Mutating a minibinder against a DUF6318 domain-containing protein

Target, a DUF6318 domain-containing protein from Actinomycetaceae: MSEDSVAGAIAAGQYLFTLLDYATITGDIAPLSPLAGEQCDWCQHQIAKREETDFRPRQATVFSFSDARGRWNDPIAAYTVQFSVSHPPNPVMNRKGAEKTDRAEEFFVTMRIFRSGSNWIVDAVGMNDDILDGGV

Starting binder, 68 residues: DDDEEDLDPDSPRARYRIRVKKLKDGTFRIIFRGRTFRVTAPSQELLEYLYFEILRGNVNQPGIEVVN

Modelled complex:
């Protein structure tokens, strides 16, 4: 993760989900904040949800990652990273206050990530049903 | 009722789900937050650029056509 490379960017993107899980368990977003870029609306939404006074900490969402890929994207001047994210069924609380079991899921994420000094910054996250592949 | 259906409208899945489909003519249909876009991108790098532009709402630019 410390290396300014595609591999380092992939590791940083996956680490974001690890820190998100920590924040879910503990309510502590401090480790997540340095990695979460100010322009990353997805990231800031995750942080804001955990800072709400009615936030309900829950069991860890055990994330698994696969099919990671990335590149340096010249037009963006950042790394673009994609990987599959999966998790087992886990309990959640809906807005009605009812406890439900969230289904096991698999989805892809597409991330914009850049190096700032010695730190990684995740600058955008999208959640897609399939790999983002232009095939050009 | 069991929609993910019971999803909090503010949930990450409901709020940030973006659907991308490559069309037969080589353009892309992108659906995000109920809006439909046709995207023309000759490279993976430009597709990624426009994808992120749609995420942040900057859709009035070359390569993005709002279809509704």

The site centred on the target's strands around T80, T110 and G126, bordered by a helix carrying D41, W42 and H45, a helical turn at P75 and I76, and a loop from D129 to G135. The binder laid its second helix across the strands, its Y16 loop beside target W42, and its first two strands against the target loop. All structures and binding effects described here were computed, and none was measured.

Each round was compared with the baseline, meaning the best design up to that point.

Round 1. P12I+Q44F+E48P+L55K was predicted to impair binding. Loop residue I12 reached a hydrophobic patch around target W42, F63 and F107, and K55 paired with target D41. However, F44 gave up hydrogen bonds to the target's L132 and G134 backbone, and P48 lost the salt bridge to target R71 and hydrogen bonds to N73 and T80. Those losses, plus a proline inside the second helix, probably outweighed the gains.

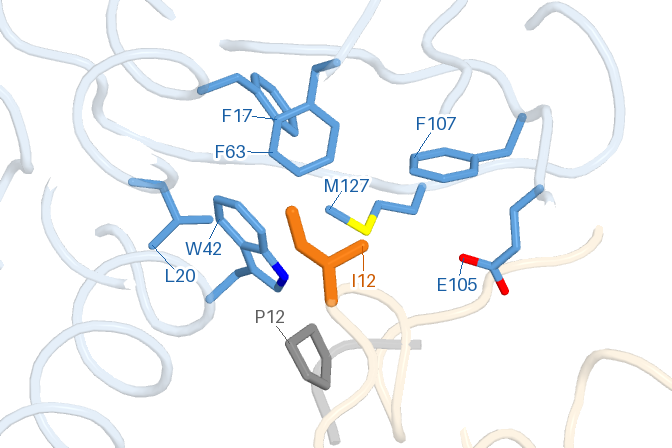
P12I near target W42, F63 and F107, with the old side chain gray, the new one orange and target residues blue. In every panel, a dashed line is a polar contact in that particular model; the text counts only contacts that most of the models share.

Round 2. Predicted affinity was lower for D6S+V20A+S43G+Y49P. On the first strand, A20 lost valine's contact with target L132. P49 still touched target I76, but proline may have strained the second helix. The binder shifted, and its K22 and F28 left target G134. Positions 6 and 43 had made little or no contact to begin with.

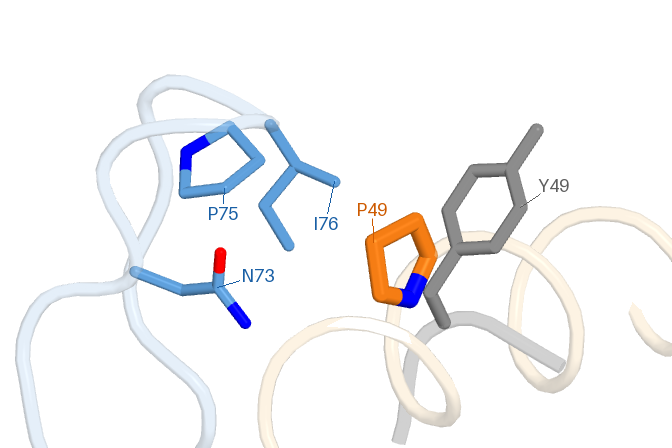
Y49P beside target N73, P75 and I76.

Round 3. D1N+R17E+Q44N+Y51T was predicted to destabilize the complex severely. No reliable binding arrangement emerged, so only the old contacts offer clues. Binder R17 had paired with target D129, which glutamate would tend to repel. Q44 had reached the target loop's backbone, and Y51 had covered target T110, G126, N128 and L132. Shorter side chains might manage neither job.

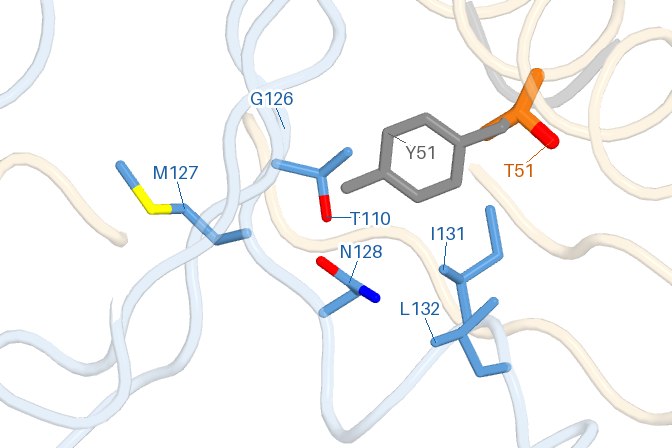
Y51T with target T110, G126, N128 and L132.

Round 4. With Y16V+S43N+Q44E+F52L, predicted affinity was far lower. E44 gained a salt bridge to target R71, but lost its hydrogen bonds to the target loop and put a negative charge near target D133. L52 no longer reached target I76, and V16 kept target W42 but lost D41 and H45. N43 made no lasting contact. The damage could not be assigned to any one mutation.

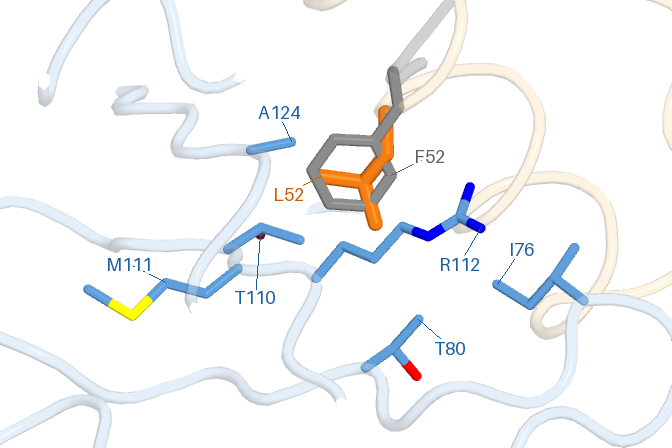
F52L among target I76, T110, R112 and A124.

Round 5. D6K+R15G+Y49K+R56K was predicted to improve binding, and this design became the baseline. At the far end of the second helix, K56 hydrogen-bonded to target Q39, where arginine had made no steady contact. K6 formed a backbone hydrogen bond to target R103, K49 kept tyrosine's contact with target I76, and G15 gave up target H45. Binder D10 and S11 also picked up target R58 and E105. Glycine may have let that loop settle differently, though no mutation was tested separately.

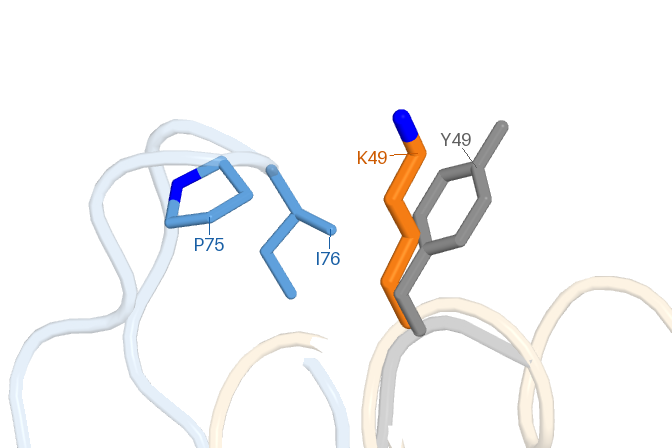
Y49K next to target P75 and I76.

Round 6. K22R left predicted affinity essentially unchanged, and the baseline stayed. Lysine on the first strand had hydrogen-bonded to the backbone of target G134, whereas arginine only grazed G134 and G135. That bond appeared dispensable.

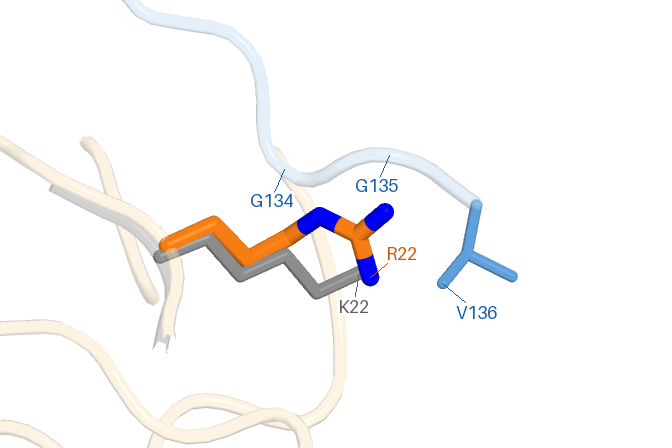
K22R near target G134, G135 and V136.

Round 7. E45L was predicted to neither improve nor impair binding, and was not kept. Near the start of the second helix, leucine lost glutamate's salt bridge to target R71 but still lay against R71, N73 and P75. The hydrogen bond to target N73 survived because it came from the binder's backbone, which suggests the position did not need a charge.

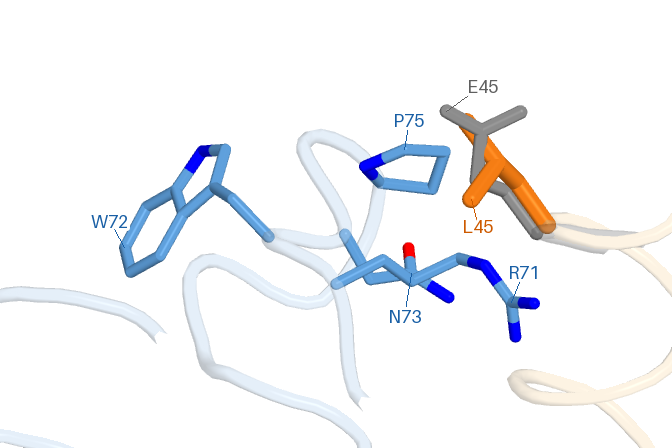
E45L against target R71, N73 and P75.

Round 8. Predicted affinity was about the same for K6E+S43N+E45Q+K56R, so the baseline held. Q45 traded the salt bridge with target R71 for a hydrogen bond to the target's W72 backbone, and N43 brushed target V136. E6 lost target R103, while R56 lost target Q39 and sat near the like-charged R112. The lysine contacts gained in round 5 were apparently not essential, unless other changes compensated.

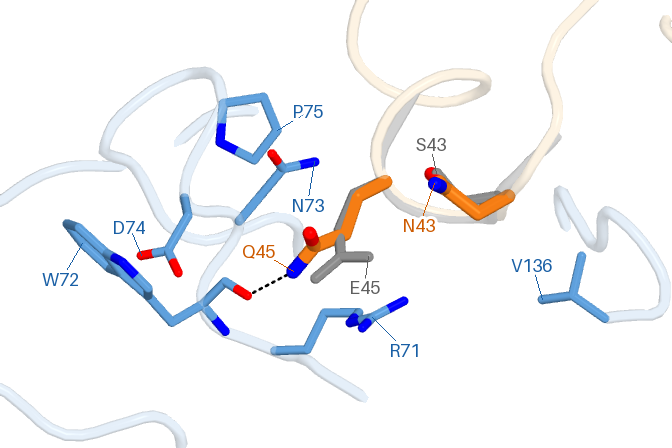
E45Q and S43N with target R71, W72, N73, P75 and V136.

Round 9. L7F+Y16I+K49M+Y51F made no real difference to predicted binding and was not carried forward. F51 covered the same target residues as tyrosine without the hydrogen bond to N128, suggesting that the ring mattered more than the hydroxyl. M49 stayed on target I76. I16 kept target W42 but lost D41 and H45, as valine had, so that loss alone was unlikely to explain round 4. F7 found new contacts around target V92 and N94, possibly offsetting losses elsewhere.

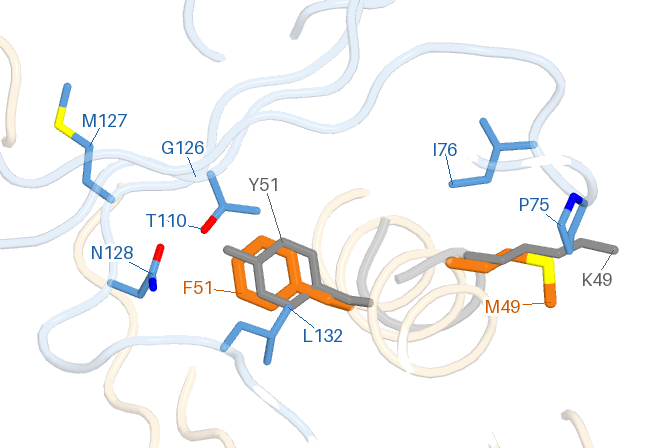
Y51F and K49M with target I76, T110, G126, N128 and L132.

Round 10. D10E+R17M+K49I+Y51H was predicted to destabilize the complex. H51 kept the hydrogen bond to target N128 but no longer covered G126, and M17 replaced the salt bridge to target D129 with plain contact. E10 gained a salt bridge to target R95 and I49 added target P75, while binder F52 slipped off target I76. The smaller, more polar ring and the lost charge were both plausible causes.

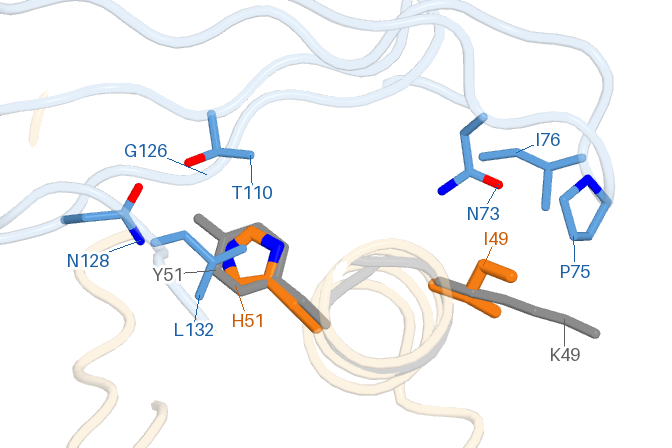
Y51H and K49I with target P75, I76, T110, N128 and L132.

Round 11. F28L alone lowered predicted affinity. On the second strand, phenylalanine had rested against target G134, while leucine only skimmed target L132 and D133. Glycine leaves its backbone exposed, and a flat ring probably covered it better than a shorter, branched side chain. Contacts of binder residues 10 to 12 also rearranged.

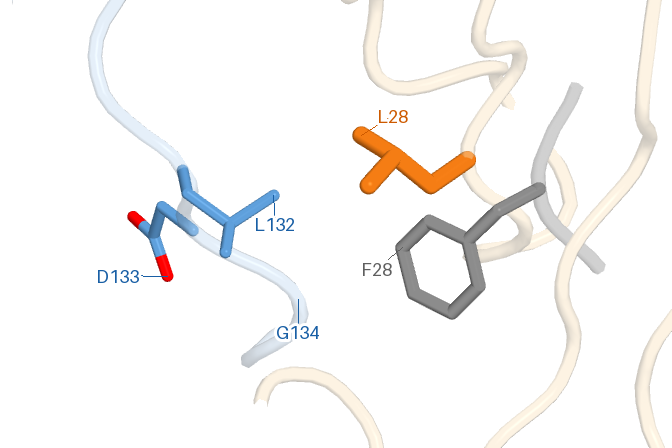
F28L beside target L132, D133 and G134.

Round 12. For E53A, predicted affinity was largely unchanged, and the baseline was retained. Neither side chain at this position in the second helix touched the target consistently. Binder K56 and D8 gained salt bridges to target D41 and K100, with no evident net benefit.

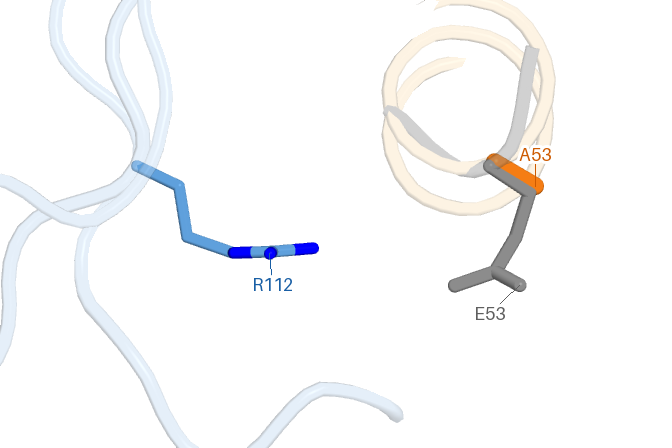
E53A near target R112.

Round 13. A14R was predicted to stabilize the complex and joined the baseline. Alanine in this loop had made no steady contact, and arginine only brushed target H45. Binder K56 gained a salt bridge to target D41, but that had also appeared in round 12 without benefit. The contacts did not explain the gain.

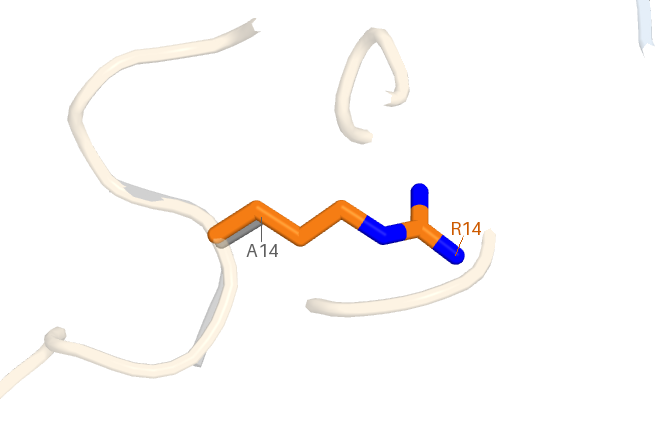
A14R, with no target residue close enough to be drawn.

Round 14. Predicted affinity was lower with P9E+R13L+Y16P+L47Q. L13 reached the hydrophobic patch at target W42, F63 and F107, but gave up arginine's salt bridges to target E105 and D129. P16 lost target D41, W42 and H45, and Q47 in the second helix left target L132. E9 paired with target K49, yet the binder shifted overall, probably because several anchors went at once.

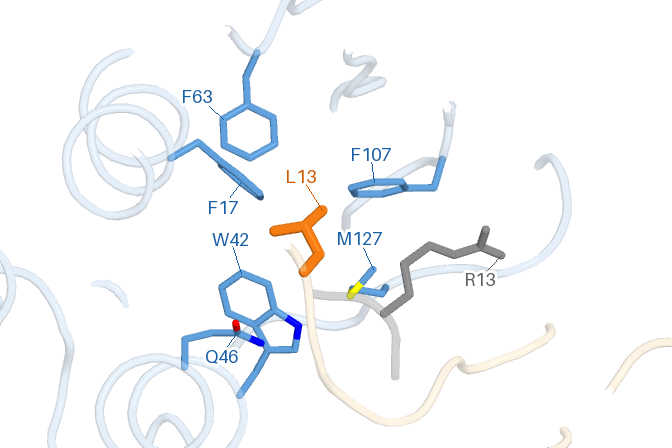
R13L with target W42, F63, F107 and M127, the old binder laid onto the new pose.

Round 15. V20K was predicted to impair binding greatly. Lysine still touched target L132 and even hydrogen-bonded to the D133 backbone. Elsewhere, binder I18 lost target G126, E48 lost its salt bridge to target R71, and K56 lost the target's Q39 backbone. A long, charged side chain likely fitted poorly where valine had supplied compact hydrophobic contact, disturbing the wider interface.

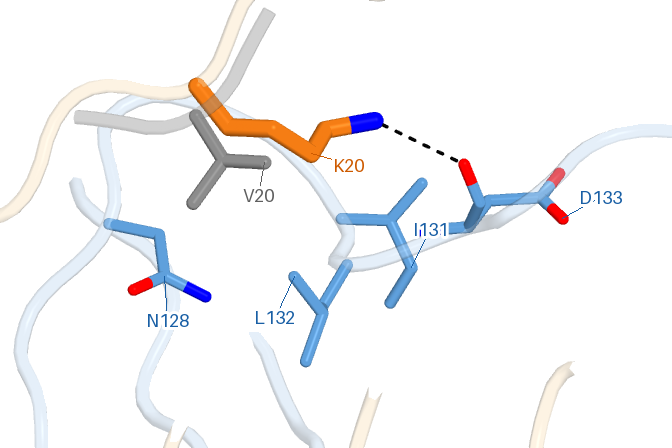
V20K beside target N128, L132 and D133.

Round 16. D8L+F28L+E45W+L46A was predicted to destabilize the complex. L8 moved away from the like-charged target D102 to lie against target K49, R50 and F55, and W45 kept glutamate's contacts with target N73 and P75. A46 lost target P75, and L28 again lost target G134. Since F28L had been unfavorable by itself, it probably contributed here.

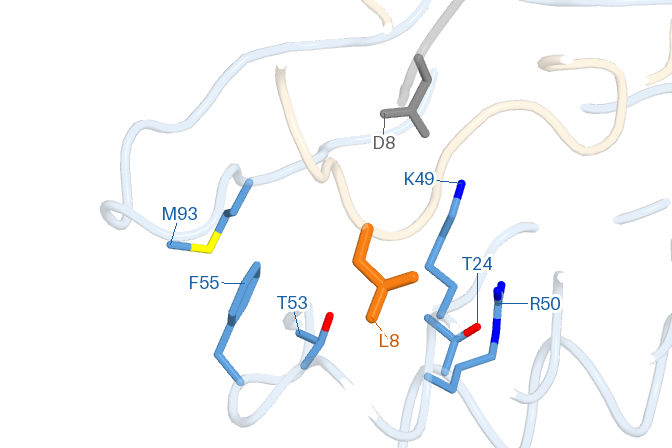
D8L with target K49, R50, F55 and M93, the old binder laid onto the new pose.

The best design came from round 13 and carried D6K+A14R+R15G+Y49K+R56K. Its predicted affinity was far higher than that of the starting binder, and its interface was modelled with confidence.

Final binder: DDDEEKLDPDSPRRGYRIRVKKLKDGTFRIIFRGRTFRVTAPSQELLEKLYFEILKGNVNQPGIEVVN

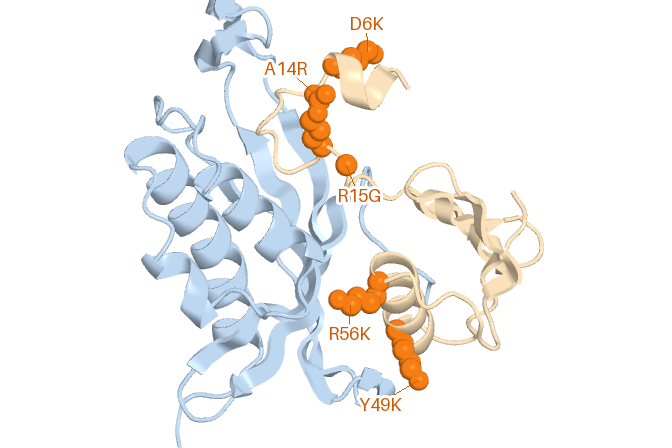
The whole final complex, with the target pale blue, the binder pale orange and side chains that differ from the start as orange spheres.

The predictions favored close hydrophobic cover of the target's L132 to G134 loop. Single mutations gave the clearest support: valine over lysine at binder position 20, against target L132, and phenylalanine over leucine at 28, against target G134. Binder L47 added to that cover. On the target's strands, the better designs kept large aromatic rings at binder positions 51 and 52, with either tyrosine or phenylalanine serving at 51.

Around that core, the predictions favored matched polar partners: binder Q44 for the target loop's backbone, E48 for target R71, N73 and T80, and R13 and R17 for target E105 and D129. These were only changed in combinations, so their individual worth remained uncertain. Binder position 16 lay against target W42 and accepted tyrosine or isoleucine. Arginine was favored over alanine at 14 for unclear reasons, while positions 22, 45 and 53 tolerated substitution.

The changes to avoid, going by the predictions, were a charge at binder position 20, smaller side chains at 28 or 51, and probably proline in the second helix or an acid facing target D129 or D133. Added contacts did not pay off in designs that also gave up these anchors.